Student: The target is a bacterial cytidine deaminase.

Target sequence: MGKQTTRLDQKLIDAAIEQATIRFPTGCAGAAAIYTSDGEFLTSVCFDCLNESANLCHETGAICEANRRNYTVTALVCVSRESPTGSFFILTPCGICKERLARWGFDVEVAVPHESGPTQWIAKTLSEVQRFYWGKPGARDGLNERK

Starting minibinder sequence: SENMTPTEKEIARFQSRKMLHEMIDYTKLALKLLPDDEESEETREQLKDILKNTKALLAKVGKVKDVDEIAQMIEDFFDDQIEKHGALFIYMNV

This is the structural model for those sequences.
């Protein structure tokens, strides 16, 4: 009964938004936040490089810090906005970040965009989202059909 | 794309614009890091052209709602910039 922060909630989304706004007050902004099993949270922002393949996504810093401290990650959110006047969208974690989160189990919760709009969220477990990131053959065919 | 929900379309449009914003930021960083010397002048002019054209594309994409049209605009842009700038554009964006 003492475990409260294993479930994703609005406080975690708000923490990510705050980090993004503090770090990027005047442009595109984005950040991630994670809960740990002890009820604390960590935040991080992306790290962009001259070669895109070397970029670190919004989630990487927080994931690495949790691992360094031997914390168990229980929930994650990623948020982004286009401009200081834009709304923050909820973004599903990328395939690389889903792979990294799996080390803490497939019950880890992630925020995904709500069907009613991308500024709203719904929690899903990693197991619920993982089947899509490895891509059925049709998913990759859809990308190849963008001409 | 015809099977996309309105939310999925909005996210797809957002992600396209975000990618272009990121390309603009990368190009600005490259310009900042490039040595201010004569050997770098050709590369500097290429980066300025990439920056200009990417900003123009972002403005055009921002006026389009059709996700498939946006995807085609971006594909055509990549083909054009690869043709003009070759290995430099590929290194930074591929």
């Amino acid at each position: 009964m003492g475990k409260q922060t294993t479930r994703l909630d609005q406080k975690l989304i708000d923490a990510a938004i705050e980090q993004a706004t503090i770090r990027f007050p005047t442009g595109c902004a984005g950040a991630a936040a994670i809960y740990t099993s002890d009820g604390e949270f960590l935040t991080s922002v992306c790290f962009d490089c001259l070669n895109e393949s070397a970029n670190l996504c919004h989630e990487t810093g927080a994931i690495c810090e949790a691992n360094r401290r031997n914390y168990t990650v229980t929930a994650l959110v990623c948020v982004s906005r286009e401009s200081p006047t834009g709304s923050f969208f909820i973004l599903t974690p990328c395939g690389i970040c889903k792979e990294r989160l799996a080390r803490w189990g497939f019950d880890v919760e992630v925020a995904v965009p709500h069907e009613s709009g991308p500024t709203q969220w719904i929690a899903k477990t990693l197991s619920e989202v993982q089947r899509f990131y490895w891509g059925k053959p049709g998913a990759r065919d859809g990308l190849n059909e963008r001409k | 794309s015809e099977n996309m929900t309105p939310t999925e379309k909005e996210i797809a449009r957002f992600q396209s614009r975000k990618m272009l914003h990121e390309m603009i930021d990368y190009t600005k960083l490259a310009l900042k890091l490039l040595p201010d010397d004569e050997e770098s002048e050709e590369t500097r002019e290429q980066l300025k052209d990439i920056l200009k054209n990417t900003k123009a594309l972002l403005a055009k994409v921002g006026k389009v709602k059709d996700v498939d049209e946006i995807a085609q605009m971006i594909e055509d842009f990549f083909d054009d910039q690869i043709e003009k700038h070759g290995a430099l554009f590929i290194y930074m964006n591929v």

Tutor: All structures and outcomes here are computed, with effects judged by a predicted interface score and none confirmed by experiment.

Student: The first mutant is F14T. In the binder's first helix, F14 lies against target residues S80, R81, E82, F89 and L91. What does threonine do there?

Tutor: It is predicted to weaken binding greatly. The mutant has no reliable placement on the target, so its contacts cannot be read. A small polar side chain probably cannot cover the surface that the ring spans.

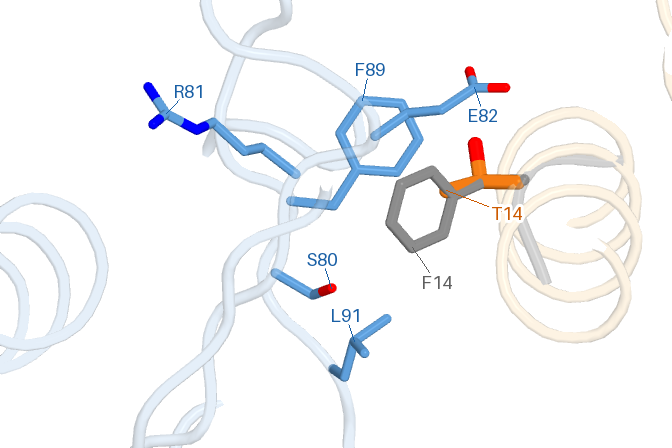
F14T is overlaid on the starting pose, with the old side chain gray, the new one orange, and target S80, R81, E82, F89 and L91 blue. Throughout, dashed lines are the polar contacts of just the one model drawn; the discussion ignores those that don't recur across predictions.

Student: Binder H21 touches target C28 and E82, and hydrogen bonds to E82. How does H21K compare with the start?

Tutor: It is far inferior by the score, and its position on the target is uncertain. Lysine could in principle pair with E82, but a flexible chain may be a poor substitute for a compact ring that both packs and hydrogen bonds.

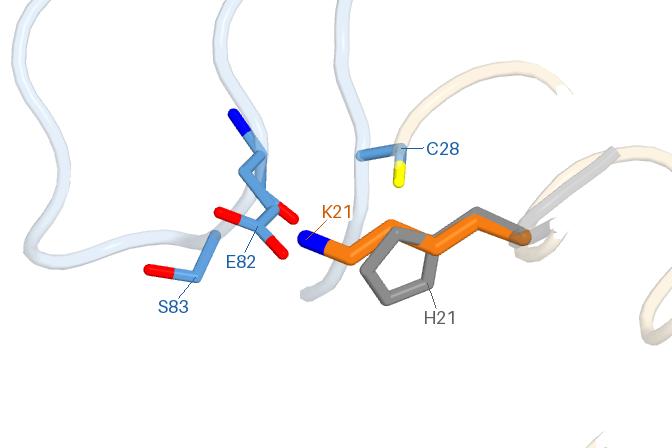
H21K is laid onto the starting pose beside target C28, E82 and S83.

Student: What about F14D, which puts an acid where the binder's ring meets target E82 and F89?

Tutor: Binding is predicted to weaken sharply, and no dependable complex emerges. Aspartate gives up the broad nonpolar surface, and its charge may also repel E82.

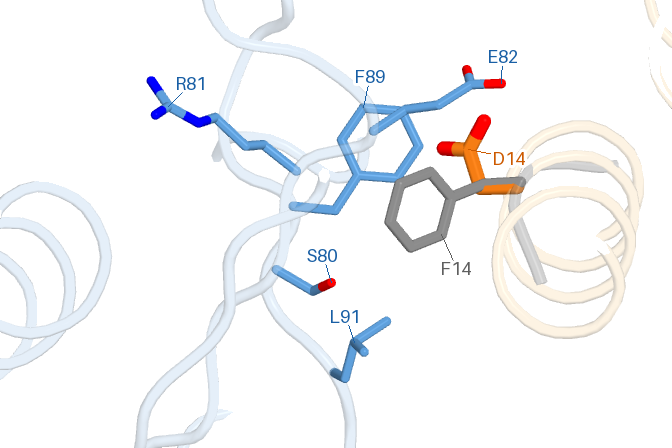
F14D is superimposed on the starting pose near target S80, R81, E82, F89 and L91.

Student: F14L keeps a hydrophobic side chain facing that same target patch. How does it fare?

Tutor: This mutant is also far inferior by the score, with no trustworthy docking. Hydrophobicity alone seems insufficient, which suggests that the ring's reach or flatness matters.

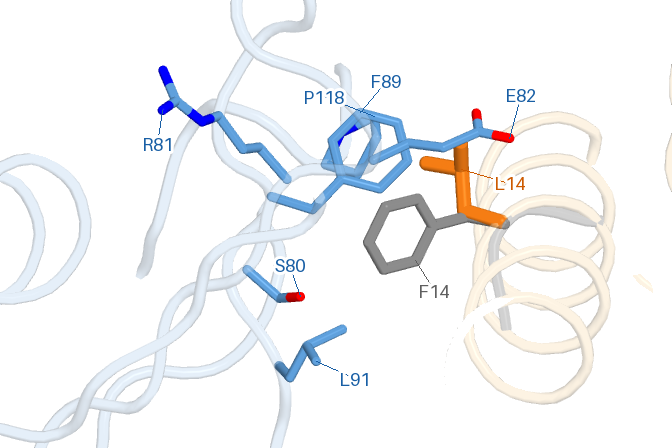
F14L is overlaid on the starting pose among target S80, R81, E82, F89, L91 and P118.

Student: And H21R, replacing the binder histidine that rests on target C28 and hydrogen bonds to E82?

Tutor: Arginine is predicted to weaken binding severely, so the start remains the working design. The binding geometry is unresolved, but both long, positive side chains fare badly here, hinting that fit counts for more than charge.

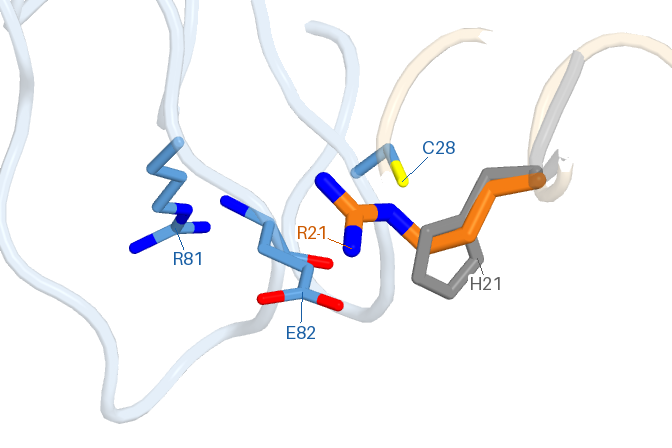
H21R is set onto the starting pose with target C28, R81 and E82.

Student: E22K reverses a charge in the binder's first helix, where E22 has no lasting contact with the target. What happens?

Tutor: The mutant is superior by the score and becomes the working design. K22 lies against target D48 and forms a salt bridge with it, while binder K18 gains a hydrogen bond to target S80. The likely benefit is that an acid near another acid gives way to a complementary charge.

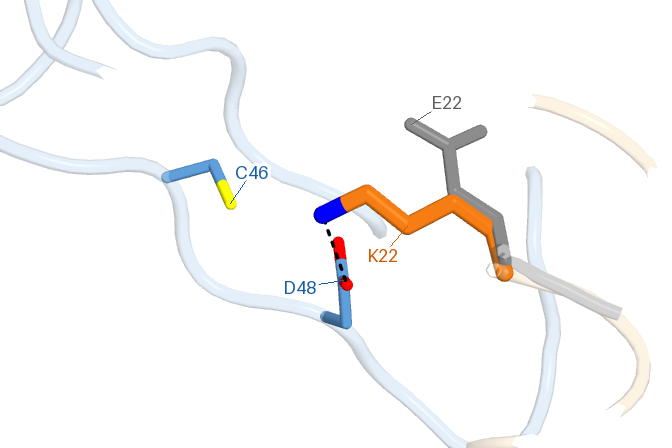
E22K is shown with target C46 and D48.

Student: With K22 in place, binder F14 contacts target S80, R81, E82 and F89. What does F14L do in this setting?

Tutor: Again it is predicted to weaken binding greatly, and the binder cannot be placed with confidence. The added salt bridge apparently does not compensate for losing the ring.

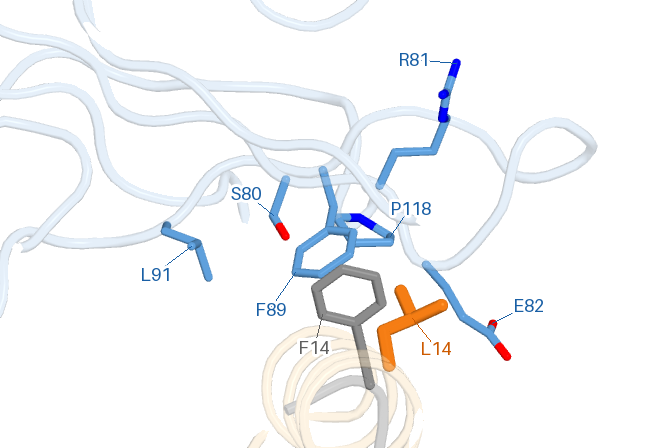
F14L is overlaid on the working design's pose near target S80, R81, E82, F89, L91 and P118.

Student: How about F14I, offering those same target residues a differently branched side chain?

Tutor: By the score it is far inferior to the working design, and no convincing arrangement appears. Like leucine, isoleucine probably cannot reproduce the broad face of an aromatic ring.

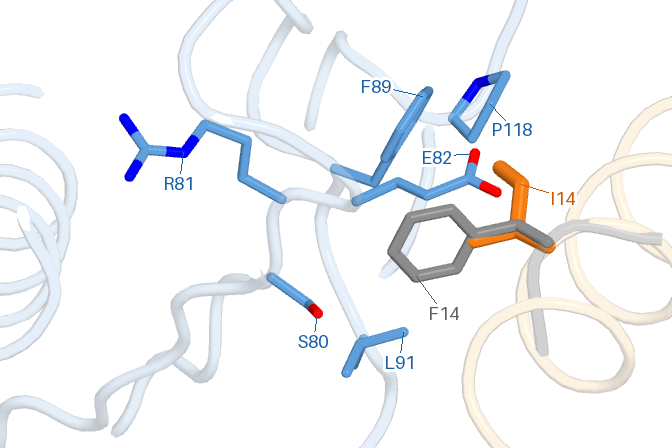
F14I is laid onto the working design's pose among target S80, R81, E82, F89, L91 and P118.

Student: In the binder's fourth helix, Y91 rests against target N51 and makes a backbone hydrogen bond to it. What comes of Y91W?

Tutor: The two are about level by the score, so Y91 stays. Tryptophan keeps both interactions and also reaches target L50. A backbone bond needs no particular side chain, which may help explain why either ring serves.

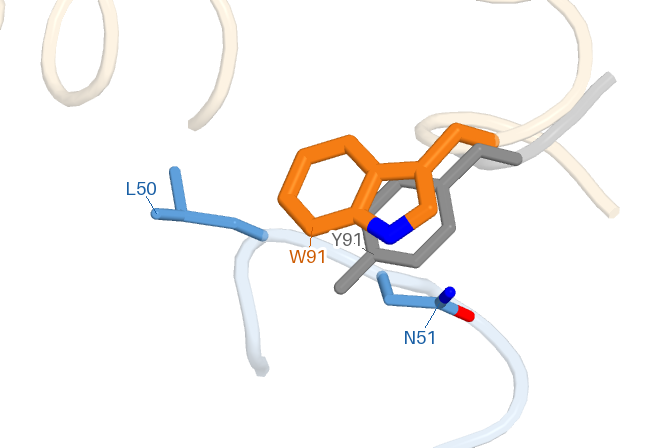
Y91W appears beside target L50 and N51.

Student: Binder R17, in the first helix, lies along target E82 and forms a salt bridge with it. What is the effect of R17F?

Tutor: A large weakening of binding is predicted, with no reliable picture of the complex. Phenylalanine has bulk but cannot pair with a carboxylate, so the lost salt bridge is a plausible cause.

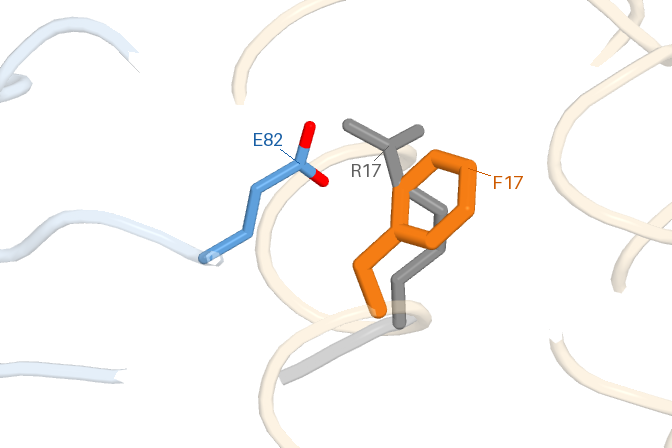
R17F is superimposed on the working design's pose next to target E82.

Student: Further along that helix, binder Y26 leans on target E52. How does Y26K turn out?

Tutor: It is predicted to strengthen binding greatly, and it joins E22K in the working design. K26 forms a salt bridge with E52 and lies against target L50, which binder Y91 now touches too. Lysine seems to suit this mixed surface, offering a charged tip to the acid and a hydrocarbon stem to the leucine.

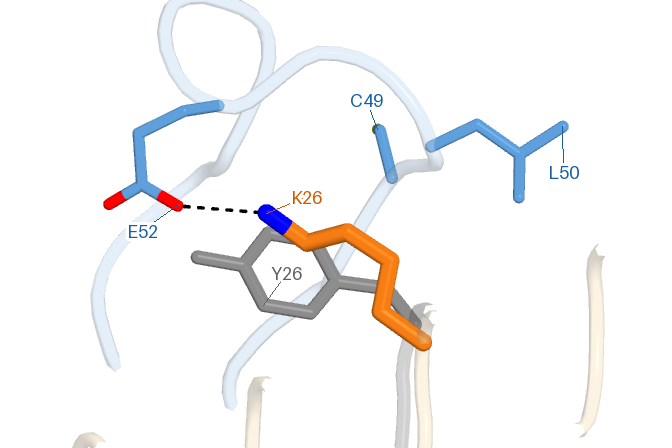
Y26K is shown with target C49, L50 and E52.

Student: G62K adds a lysine to the binder's second helix, where the glycine makes no consistent target contact. What is the result?

Tutor: Predicted binding is essentially unchanged, and G62 is kept. The lysine only grazes target E82, probably too lightly to form a useful charge pair.

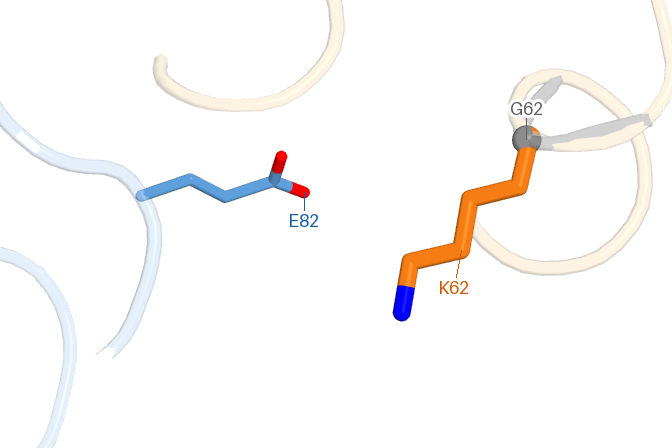
G62K is drawn with target E82.

Student: Binder A87, in the fourth helix, also lacks a regular partner on the target. What does A87G do?

Tutor: It is neither superior nor inferior by the score, so the alanine remains. Glycine makes no lasting contact either, and the missing methyl group presumably matters little to the interface.

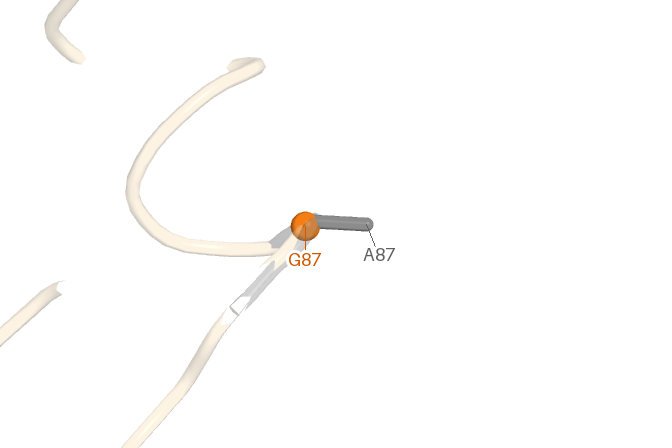
A87G is shown with no target residue near enough to draw.

Student: In the same helix, binder N93 just brushes target E52. What about N93L?

Tutor: That mutant is inferior by the score and is set aside. Leucine finds no stable partner, and packing is lost elsewhere: binder Q15 with target L91, binder K18 with target S80, and binder K22 with target D48. The binder may shift as a whole, though the local contacts do not explain why.

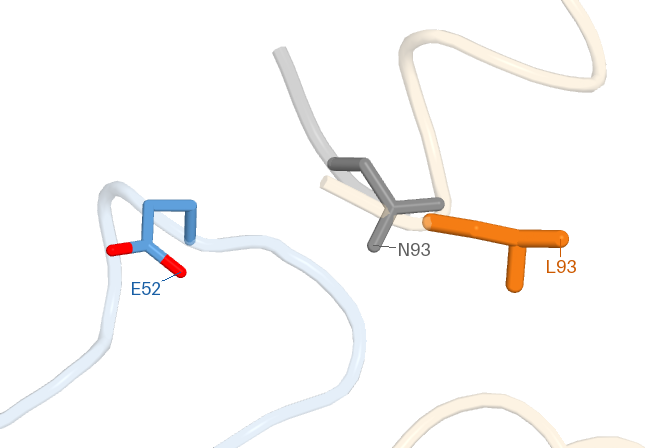
N93L appears with target E52.

Student: Back in the first helix, binder K18 touches target C28 and S80 and hydrogen bonds to S80. How does K18I do?

Tutor: This change is predicted to strengthen binding and is carried into the working design. I18 gives up the hydrogen bond and sits against target C28 and E82. A compact nonpolar side chain may fit better here, sparing the cost of stripping water from a lysine's charge.

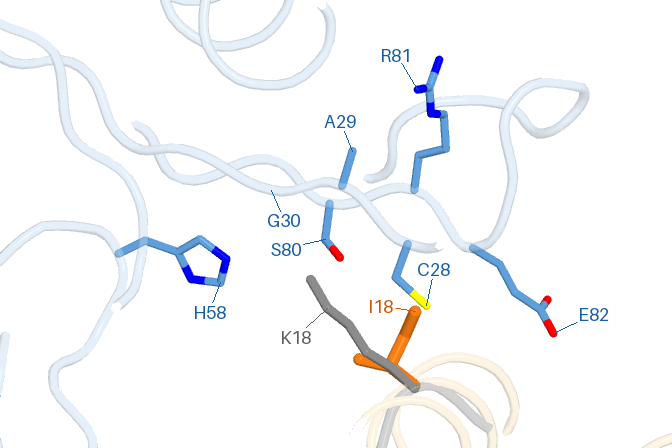
K18I is shown among target C28, A29, G30, H58, S80, R81 and E82.

Student: I18V shortens that binder isoleucine, now resting on target C28 and E82. What follows?

Tutor: The score is about the same, and the working design keeps I18. Valine reaches the same target residues, so isoleucine's extra carbon seems dispensable.

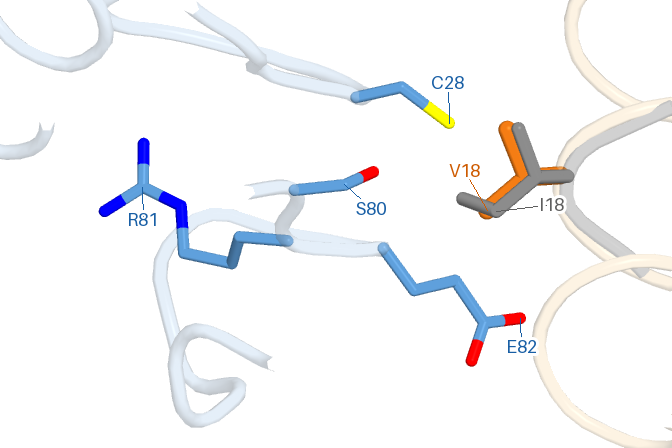
I18V is drawn beside target C28, S80, R81 and E82.

Student: Binder L29, also in the first helix, meets target L50. What does L29M bring?

Tutor: It leaves predicted binding much as it is, so L29 stays. Methionine touches target C49 as well as L50, and binder L33 gains contact with L50. Leucine may already cover this patch well enough that extra contact adds little.

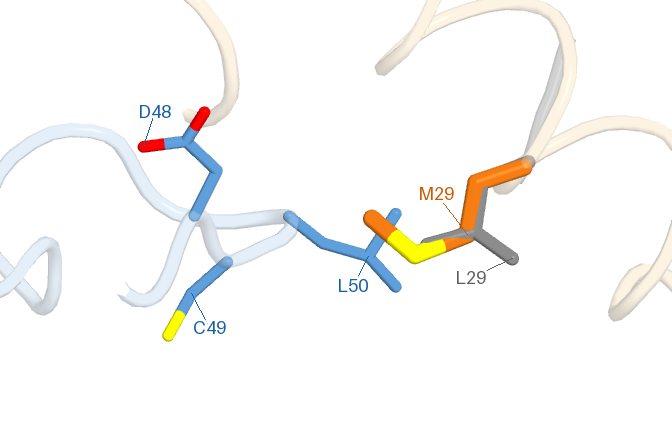
L29M is shown near target D48, C49 and L50.

Student: Which design stands highest overall?

Tutor: The one carrying E22K, Y26K and K18I, which is far superior to the start by the score and has a confidently predicted interface.

Its sequence is: SENMTPTEKEIARFQSRIMLHKMIDKTKLALKLLPDDEESEETREQLKDILKNTKALLAKVGKVKDVDEIAQMIEDFFDDQIEKHGALFIYMNV

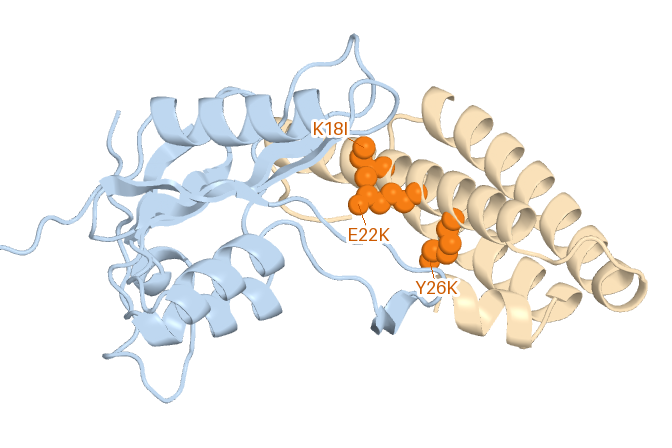
The whole final complex is shown with the target pale blue, the binder pale orange, and the side chains from K18I, E22K and Y26K as orange spheres.

Student: What does this target want from a binder?

Tutor: The predictions favor an interface carried mainly by the binder's first helix. They call for phenylalanine at 14, against target S80, R81, E82 and F89, with arginine at 17 and histidine at 21 engaging target E82. At 18 they prefer a branched nonpolar residue, isoleucine or valine, beside target C28. Lysines at 22 and 26 complement target D48 and E52, with the change at 26 giving the larger predicted gain.

Around target L50 and N51 there is more freedom: leucine or methionine serves at binder position 29, and tyrosine or tryptophan at 91. Binder Y91 and M92 also make backbone hydrogen bonds with target E52, and binder T7, E10 and I11 gather around target P118, although no mutant isolates those contributions.

The predictions argue against smaller aliphatic, polar or acidic residues at binder position 14, phenylalanine at 17, lysine or arginine at 21, and leucine at 93. Added positive charge is favored where it forms a salt bridge with a target acid, and the results at 18, 21 and 62 suggest that merely lying near one is not enough.